Scientist: The target is the putative Cys-tRNA(Pro)/Cys-tRNA(Cys) deacylase EbsC from Enterococcus faecalis: MAKKKTQQKTNAMRMVEQHKVPYKEYEFAWSEDHLSAESVAESLGIEKGRIFKTLVTVGNKTGPVVAVIPGNQELDLKKLAKASGNKKVEMLHLKDLEATTGYIRGGCSPIGMKKQFPTYLAEEAQQYSAIIVSAGKRGMQIELAPEAILSLTNGQFAEITTKE

The starting minibinder is: MVTEKQIKRIIELGKKLIKQGKRAIKRFEKSFGDASPEQRENYKEMLAKVLANSFVVKSKQIIKEN

The predicted pose of the binder on its target:
Amino acid sequence: MAKKKTQQKTNAMRMVEQHKVPYKEYEFAWSEDHLSAESVAESLGIEKGRIFKTLVTVGNKTGPVVAVIPGNQELDLKKLAKASGNKKVEMLHLKDLEATTGYIRGGCSPIGMKKQFPTYLAEEAQQYSAIIVSAGKRGMQIELAPEAILSLTNGQFAEITTKE
Amino acid sequence: MVTEKQIKRIIELGKKLIKQGKRAIKRFEKSFGDASPEQRENYKEMLAKVLANSFVVKSKQIIKEN
Repeated sequence: MAKKKTQQKTNAMRMVEQHKVPYKEYEFAWSEDHLSAESVAESLGIEKGRIFKTLVTVGNKTGPVVAVIPGNQELDLKKLAKASGNKKVEMLHLKDLEATTGYIRGGCSPIGMKKQFPTYLAEEAQQYSAIIVSAGKRGMQIELAPEAILSLTNGQFAEITTKE
Repeated sequence: MVTEKQIKRIIELGKKLIKQGKRAIKRFEKSFGDASPEQRENYKEMLAKVLANSFVVKSKQIIKEN
């Protein structure tokens, strides 16, 4: 009886490889204990501001709207609503995440969701040659240019954080 | 009707996007300097797509605000 031990490639990984985008992969031990951007940055030896989290909201006009922001910052829902042409956006309920995106909590990539949703990447990403986002499964990150992420998602840079 | 002030803002947007693109290429070379010629060309095409889209979207926003 043969067992496959190799990890299955996610939609995000498949898309990055199919488009021949230069990227790096990072593997880490995932746990239910808080996985902060600082903790991930320390374990990988990288600048914490380069780690970005993917948040999914629902806009009153558009439906799902994806926001990608620095892991150490907070999403500004009013700015996201303005950027996406909605009057109001609300956080997608966690119970709906997998059905909407195809990804689970702790493994949500902006790349390779089940459907193409309007996607907004925080302008802070522009200061980096590469940023780090989920590879689409727990314990795996990918690092690639912000512009590659936007091209793959048909997204835009936007002011969407609460920074002061 | 598009005002002279709106046109000046769009021109400044264009200048900002040119600077952004030049910086993006420099940064790409720092992190992915070992990229293949094909990977470089793919990145340039992706960058061009992003810049073009940004110009269109933000220009429309400028016109809509006034």

All structures and binding changes here are computed predictions, not observations.

In the first round, does N42D leave the binder's affinity intact?

Colleague: No, predicted affinity drops sharply. N42, on the binder's second helix, hydrogen-bonds to the backbone of target H19, whereas aspartate only grazes target H19 and K20. The backbone probably needs a hydrogen-bond donor, which aspartate lacks. The starting design remains the current lead.

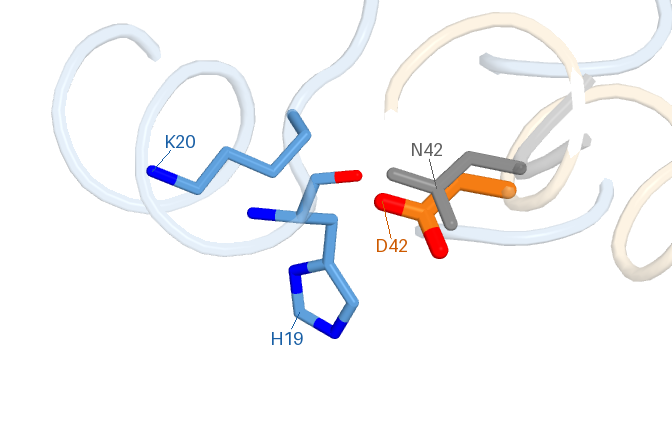
N42D beside target H19 and K20, with the old side chain gray, the new one orange and target residues blue. Throughout, dashed lines are the polar contacts of just the one model drawn; the text goes by what most predictions agree on, which may be fewer bonds.

Scientist: Is Y43H with M46T expected to keep, gain or lose binding?

Colleague: Likely to keep it, though neither edit is adopted. On helix 2, histidine loses tyrosine's hydrogen bond to target E147. Methionine touches target H19, V21, A148, S151 and L152, while threonine reaches just E147 and S151. New contacts with target K24 may compensate.

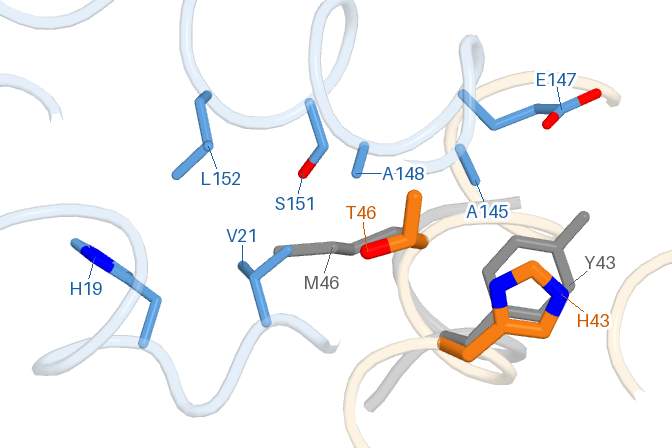
Y43H and M46T with target V21, A145, E147, S151 and L152.

Scientist: Does Q20H with M46L leave binding intact?

Colleague: No, it probably impairs predicted binding. On helix 1, histidine trades glutamine's hydrogen bond to target Q126 for one to E147. Leucine keeps target A148 and S151 but misses H19, V21 and L152. Either edit could be responsible.

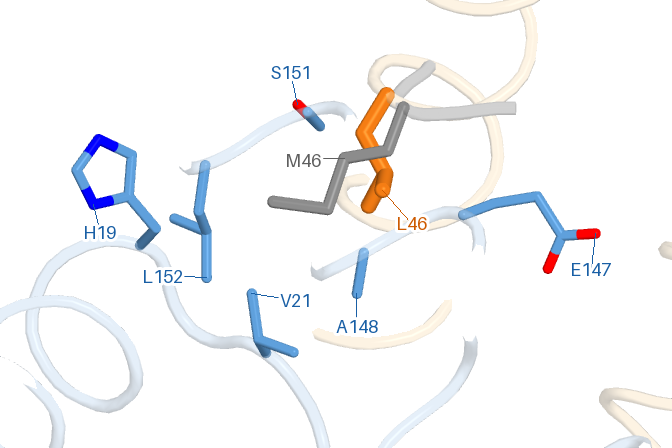
M46L with target H19, V21, A148, S151 and L152.

Scientist: Where does L47R with K49S stand relative to the current lead?

Colleague: Behind it in predicted binding. On helix 2, arginine adds a salt bridge to target E147, which leucine simply rests against, but serine loses lysine's hydrogen bond to the target S151 backbone. The new charge pair apparently cannot offset the other changes.

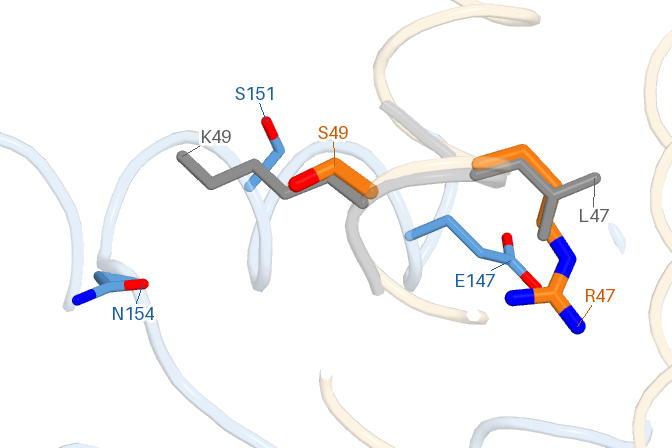
L47R and K49S with target E147, S151 and N154.

Scientist: Is F32L with E38Q worse at binding than the current lead?

Colleague: No, it is predicted to be equivalent, and is not kept. In the binder's loop, leucine retains target P22 but gives up A130 and L144. On helix 2, glutamine loses the salt bridge to target K20. The contacts don't explain why this costs so little.

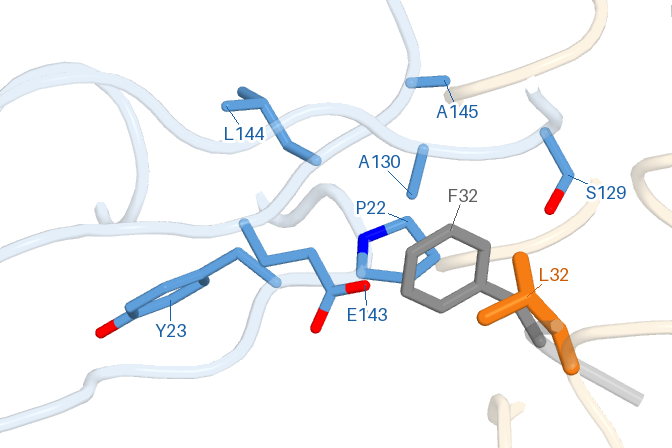
F32L with target P22, A130 and L144.

Scientist: Does N53K leave affinity intact?

Colleague: Predicted affinity actually increases slightly. Asparagine on helix 2 only brushes target G155 and Q156, while lysine hydrogen-bonds to both the backbone and side chain of target N154. Its longer reach probably helps. N53K joins the current lead.

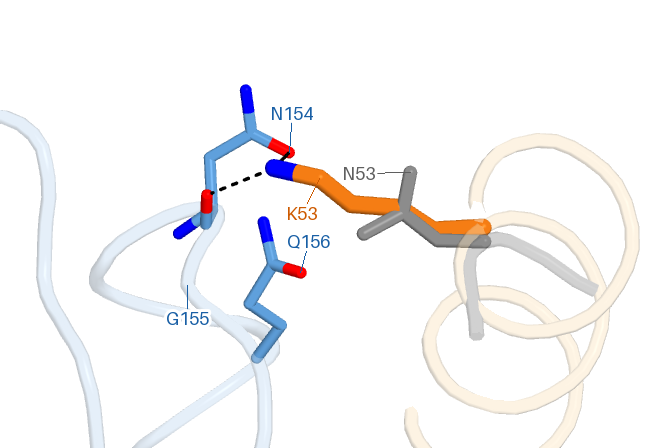
N53K with target N154, G155 and Q156.

Scientist: On this new lead, should N42D keep, gain or lose binding?

Colleague: It is expected to lose binding. Aspartate now lies against target H19, but again lacks asparagine's hydrogen bond to its backbone. A negative charge may sit poorly beside a backbone carbonyl.

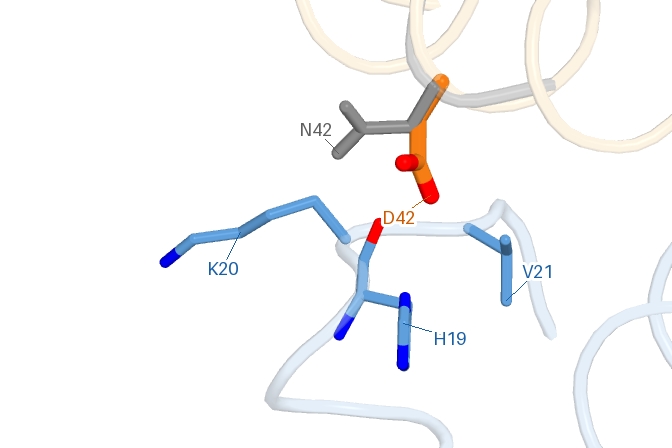
N42D with target H19, K20 and V21.

Scientist: Does Q39I with N42L leave binding intact?

Colleague: Yes, predicted binding is essentially untouched, and the lead stays. Isoleucine on helix 2 preserves glutamine's contact with target P22. Leucine gives up the bond to target H19 but settles against K20 and V21, suggesting that nonpolar contact can stand in for that bond.

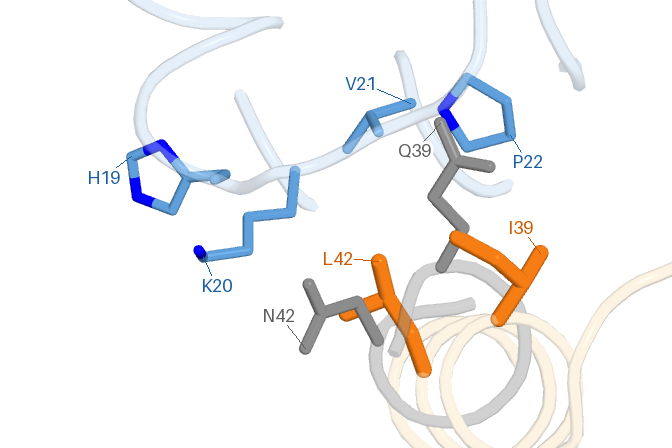
Q39I and N42L with target H19, K20, V21 and P22.

Scientist: Where does R27K with K53N stand against the current lead?

Colleague: Level in modelled binding, so neither is adopted. On helix 1, lysine keeps arginine's hydrogen bond to the target Q126 backbone and its contact with S129. Restoring binder N53 removes the bonds to target N154, which fits their contribution being small.

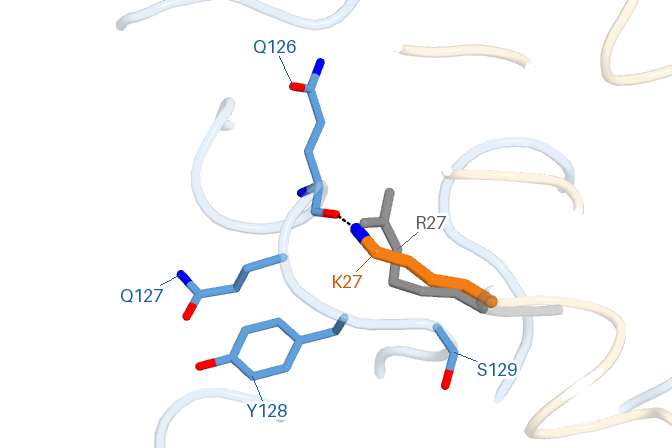
R27K with target Q126, Q127, Y128 and S129.

Scientist: Is Y43R worse at binding than the current lead?

Colleague: Yes, it is predicted to be far worse. Tyrosine covers target A145 and hydrogen-bonds to E147. Arginine makes a salt bridge with that glutamate but abandons the alanine. Since histidine was tolerated alongside M46T, this spot may prefer a ring to a long, charged chain.

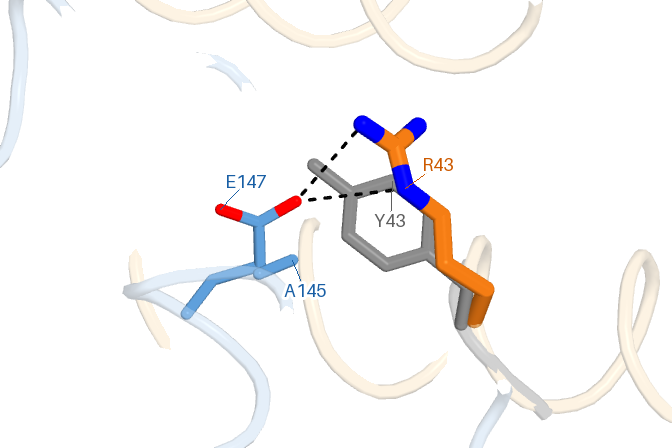
Y43R with target A145 and E147.

Scientist: Does E38W with V50I leave affinity intact?

Colleague: No, computed affinity drops. Tryptophan still touches target K20 but cannot form glutamate's salt bridge. On helix 2, valine meets target E147, L150 and S151, whereas isoleucine meets L150 and F157. Lost charge pairing, added bulk or both may be the cause.

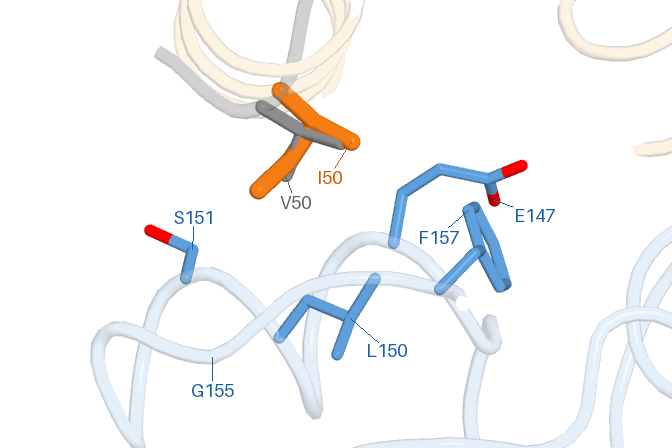
V50I with target E147, L150, S151 and F157.

Scientist: Is A24K with Q39L expected to keep, gain or lose binding?

Colleague: Likely to lose it. Where alanine on helix 1 hardly reaches target E147, lysine forms a salt bridge and also bonds to the target Q126 backbone. Leucine keeps target P22 and adds K20. However, binder R27 loses its own bond to Q126, so the lysine may be displacing a useful neighbour.

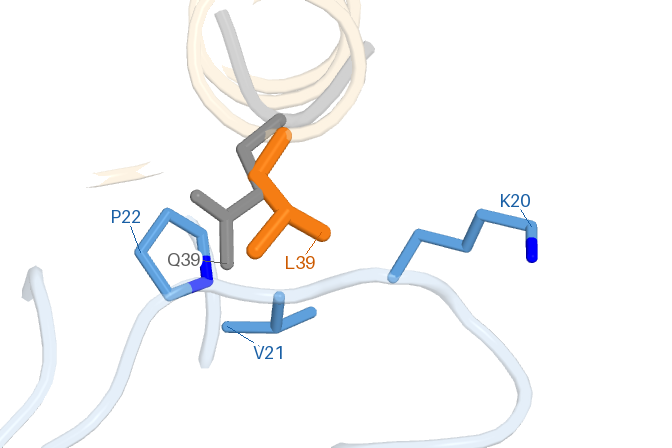
Q39L with target K20, V21 and P22.

Scientist: Do Q20W, E38H and V57L together leave binding intact?

Colleague: No, they impair predicted binding. Tryptophan turns glancing contact into packing against target Q126, E147 and F157, and leucine on helix 2 fits closer to target Q156. Those gains may be outweighed by histidine losing the salt bridge to target K20 and binder R27 losing its bond to target Q126.

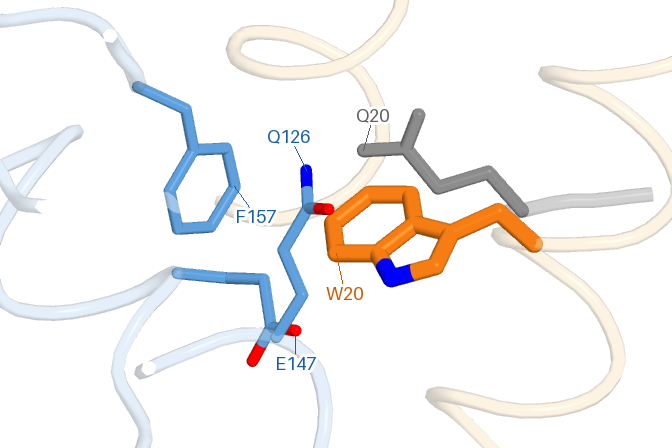
Q20W with target Q126, E147 and F157.

Scientist: Where does F28M with K53H stand relative to the current lead?

Colleague: Level in predicted binding, so the lead is unchanged. Methionine on helix 1 rests on target P22 as phenylalanine does, suggesting that a ring is optional there. Histidine loses lysine's bonds to target N154, perhaps offset by binder F32 reaching target Y23 and K24.

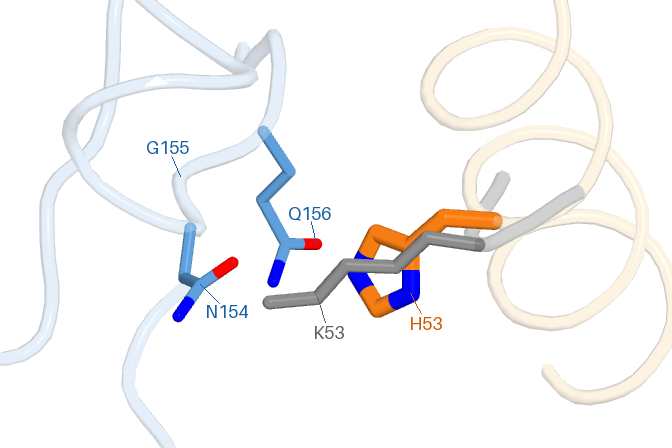
K53H with target N154, G155 and Q156.

Scientist: Is Q39I alone worse at binding than the current lead?

Colleague: No, it is modelled as equivalent and is not carried forward. Both side chains lean on target P22, so glutamine's amide seems dispensable against that nonpolar ring.

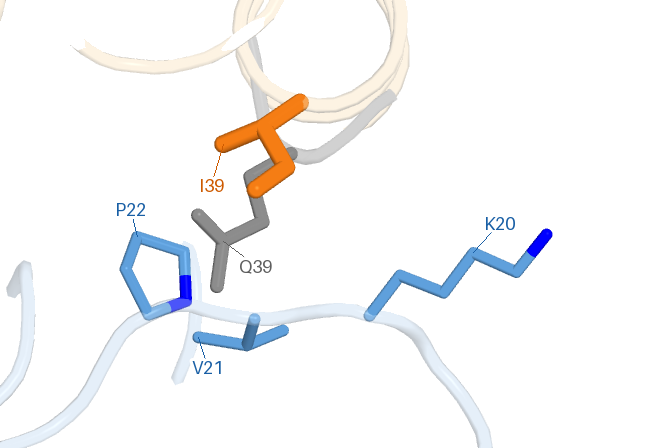
Q39I with target K20, V21 and P22.

Scientist: Does Q20H with F32L leave affinity intact?

Colleague: No, predicted affinity drops. Histidine fits closer than glutamine to target Q126 and F157 and hydrogen-bonds to E147. Leucine keeps target P22 and exchanges A130 for K24. These contacts offer no clear explanation, though the earlier Q20H variant probably fell behind too.

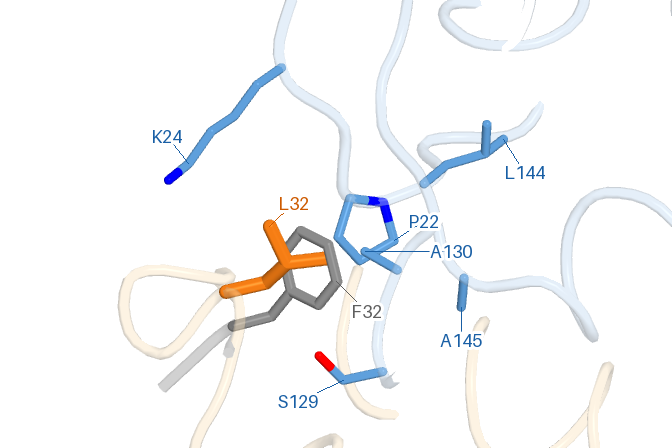
F32L with target P22, K24 and A130.

Scientist: Should Q6K with A48I keep, gain or lose binding?

Colleague: It is expected to gain slightly, and both edits are kept. Neither position 6 on helix 1 nor 48 on helix 2 steadily touches the target, before or after. Binder K49 regains its bond to target S151, and binder V57 its contact with target Q156, so the effect may be indirect.

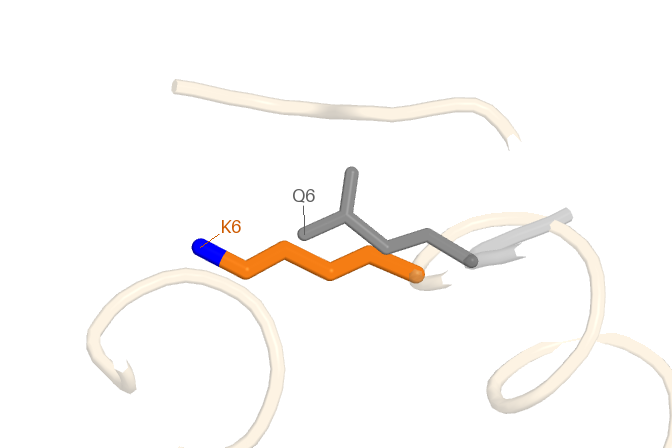
Q6K, with no target residue close enough to draw.

Scientist: Does Q20R with F32W leave binding intact?

Colleague: Yes, and it improves predicted binding, so both join the lead. Arginine keeps glutamine's hydrogen bond to target Q126 and also lies against that residue. Tryptophan retains target P22 and A130 while extending over Y23 and K24. Its broader ring plausibly covers this patch better, but the round cannot separate the edits.

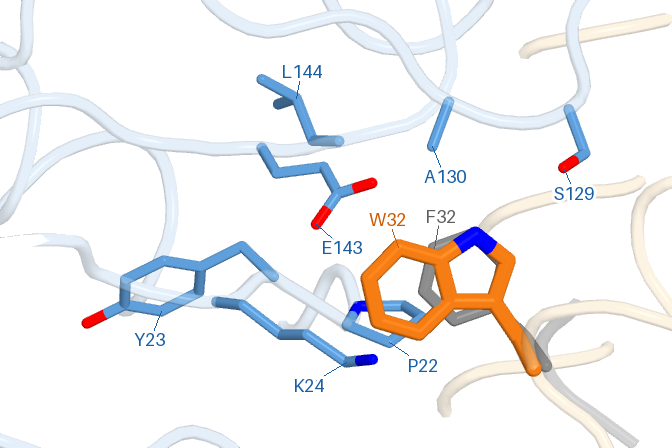
F32W with target P22, Y23, K24 and A130.

Scientist: Where does the variant with S31Y, Q39T and K49Q stand?

Colleague: Ahead of the current lead in predicted binding, and all are kept. On helix 1, serine's hydrogen bond to target S129 gives way to a tyrosine lying across S129, A130 and E143 and bonding to E143. Threonine holds on to target P22, and glutamine bonds to the side chain of target S151 instead of its backbone. Tyrosine's ring and hydroxyl may suit this mixed surface, but the credit belongs to the set.

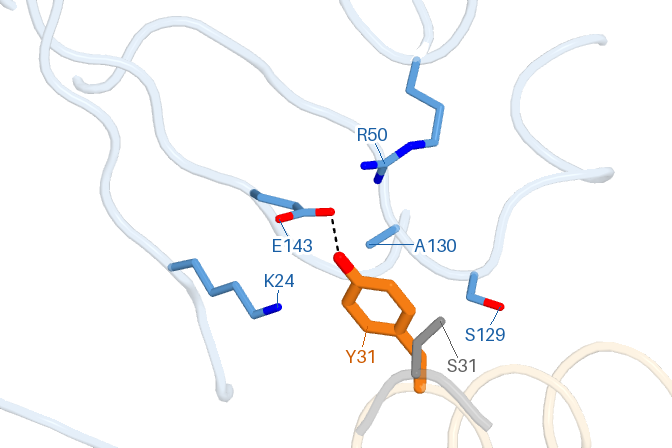
S31Y with target S129, A130 and E143.

Scientist: Which design is best overall?

Colleague: The one carrying Q6K, Q20R, S31Y, F32W, Q39T, A48I, K49Q and N53K. It has a confidently modelled interface and is predicted to bind far better than the start. Its sequence is: MVTEKKIKRIIELGKKLIKRGKRAIKRFEKYWGDASPETRENYKEMLIQVLAKSFVVKSKQIIKEN

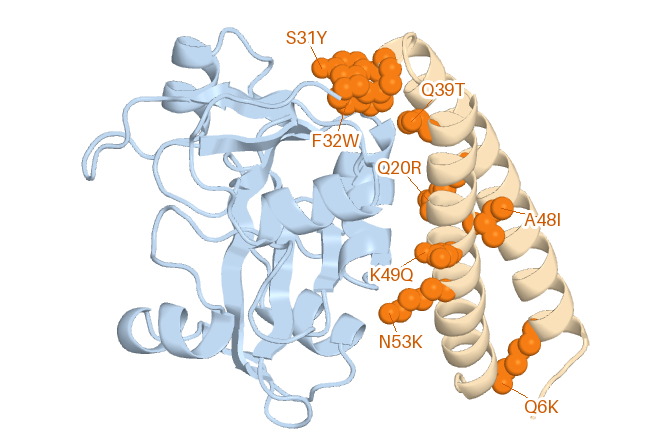
The final complex, with the target pale blue, the binder pale orange and side chains that differ from the start as orange spheres.

Scientist: What does this target want from a binder?

Colleague: The predictions favor broad aromatic and nonpolar contact supported by hydrogen bonds. Binder F28, W32 and T39 gather around target P22, with some freedom at positions 28 and 39. Binder Y31 and Y43 each combine a ring with a bond to a target glutamate, E143 and E147 respectively. Binder M46, L47 and V50 supply nonpolar contact along the target helix from E147 to L152.

Around these, the favored design has hydrogen-bond donors: binder R20 and R27 for target Q126, binder N42 for target H19, and binder Q49 and K53 for target S151 and N154. Binder E38 pairs with target K20, though glutamine was tolerated there alongside F32L.

The predictions argue most clearly against aspartate at binder position 42 and arginine at 43. Histidine or tryptophan at 20 or 38, lysine at 24, arginine at 47 and isoleucine at 50 are suspect only from combined edits. Every variant that introduces a positive residue to pair with target E147 loses predicted binding, so an added salt bridge should be weighed against the contacts it may displace.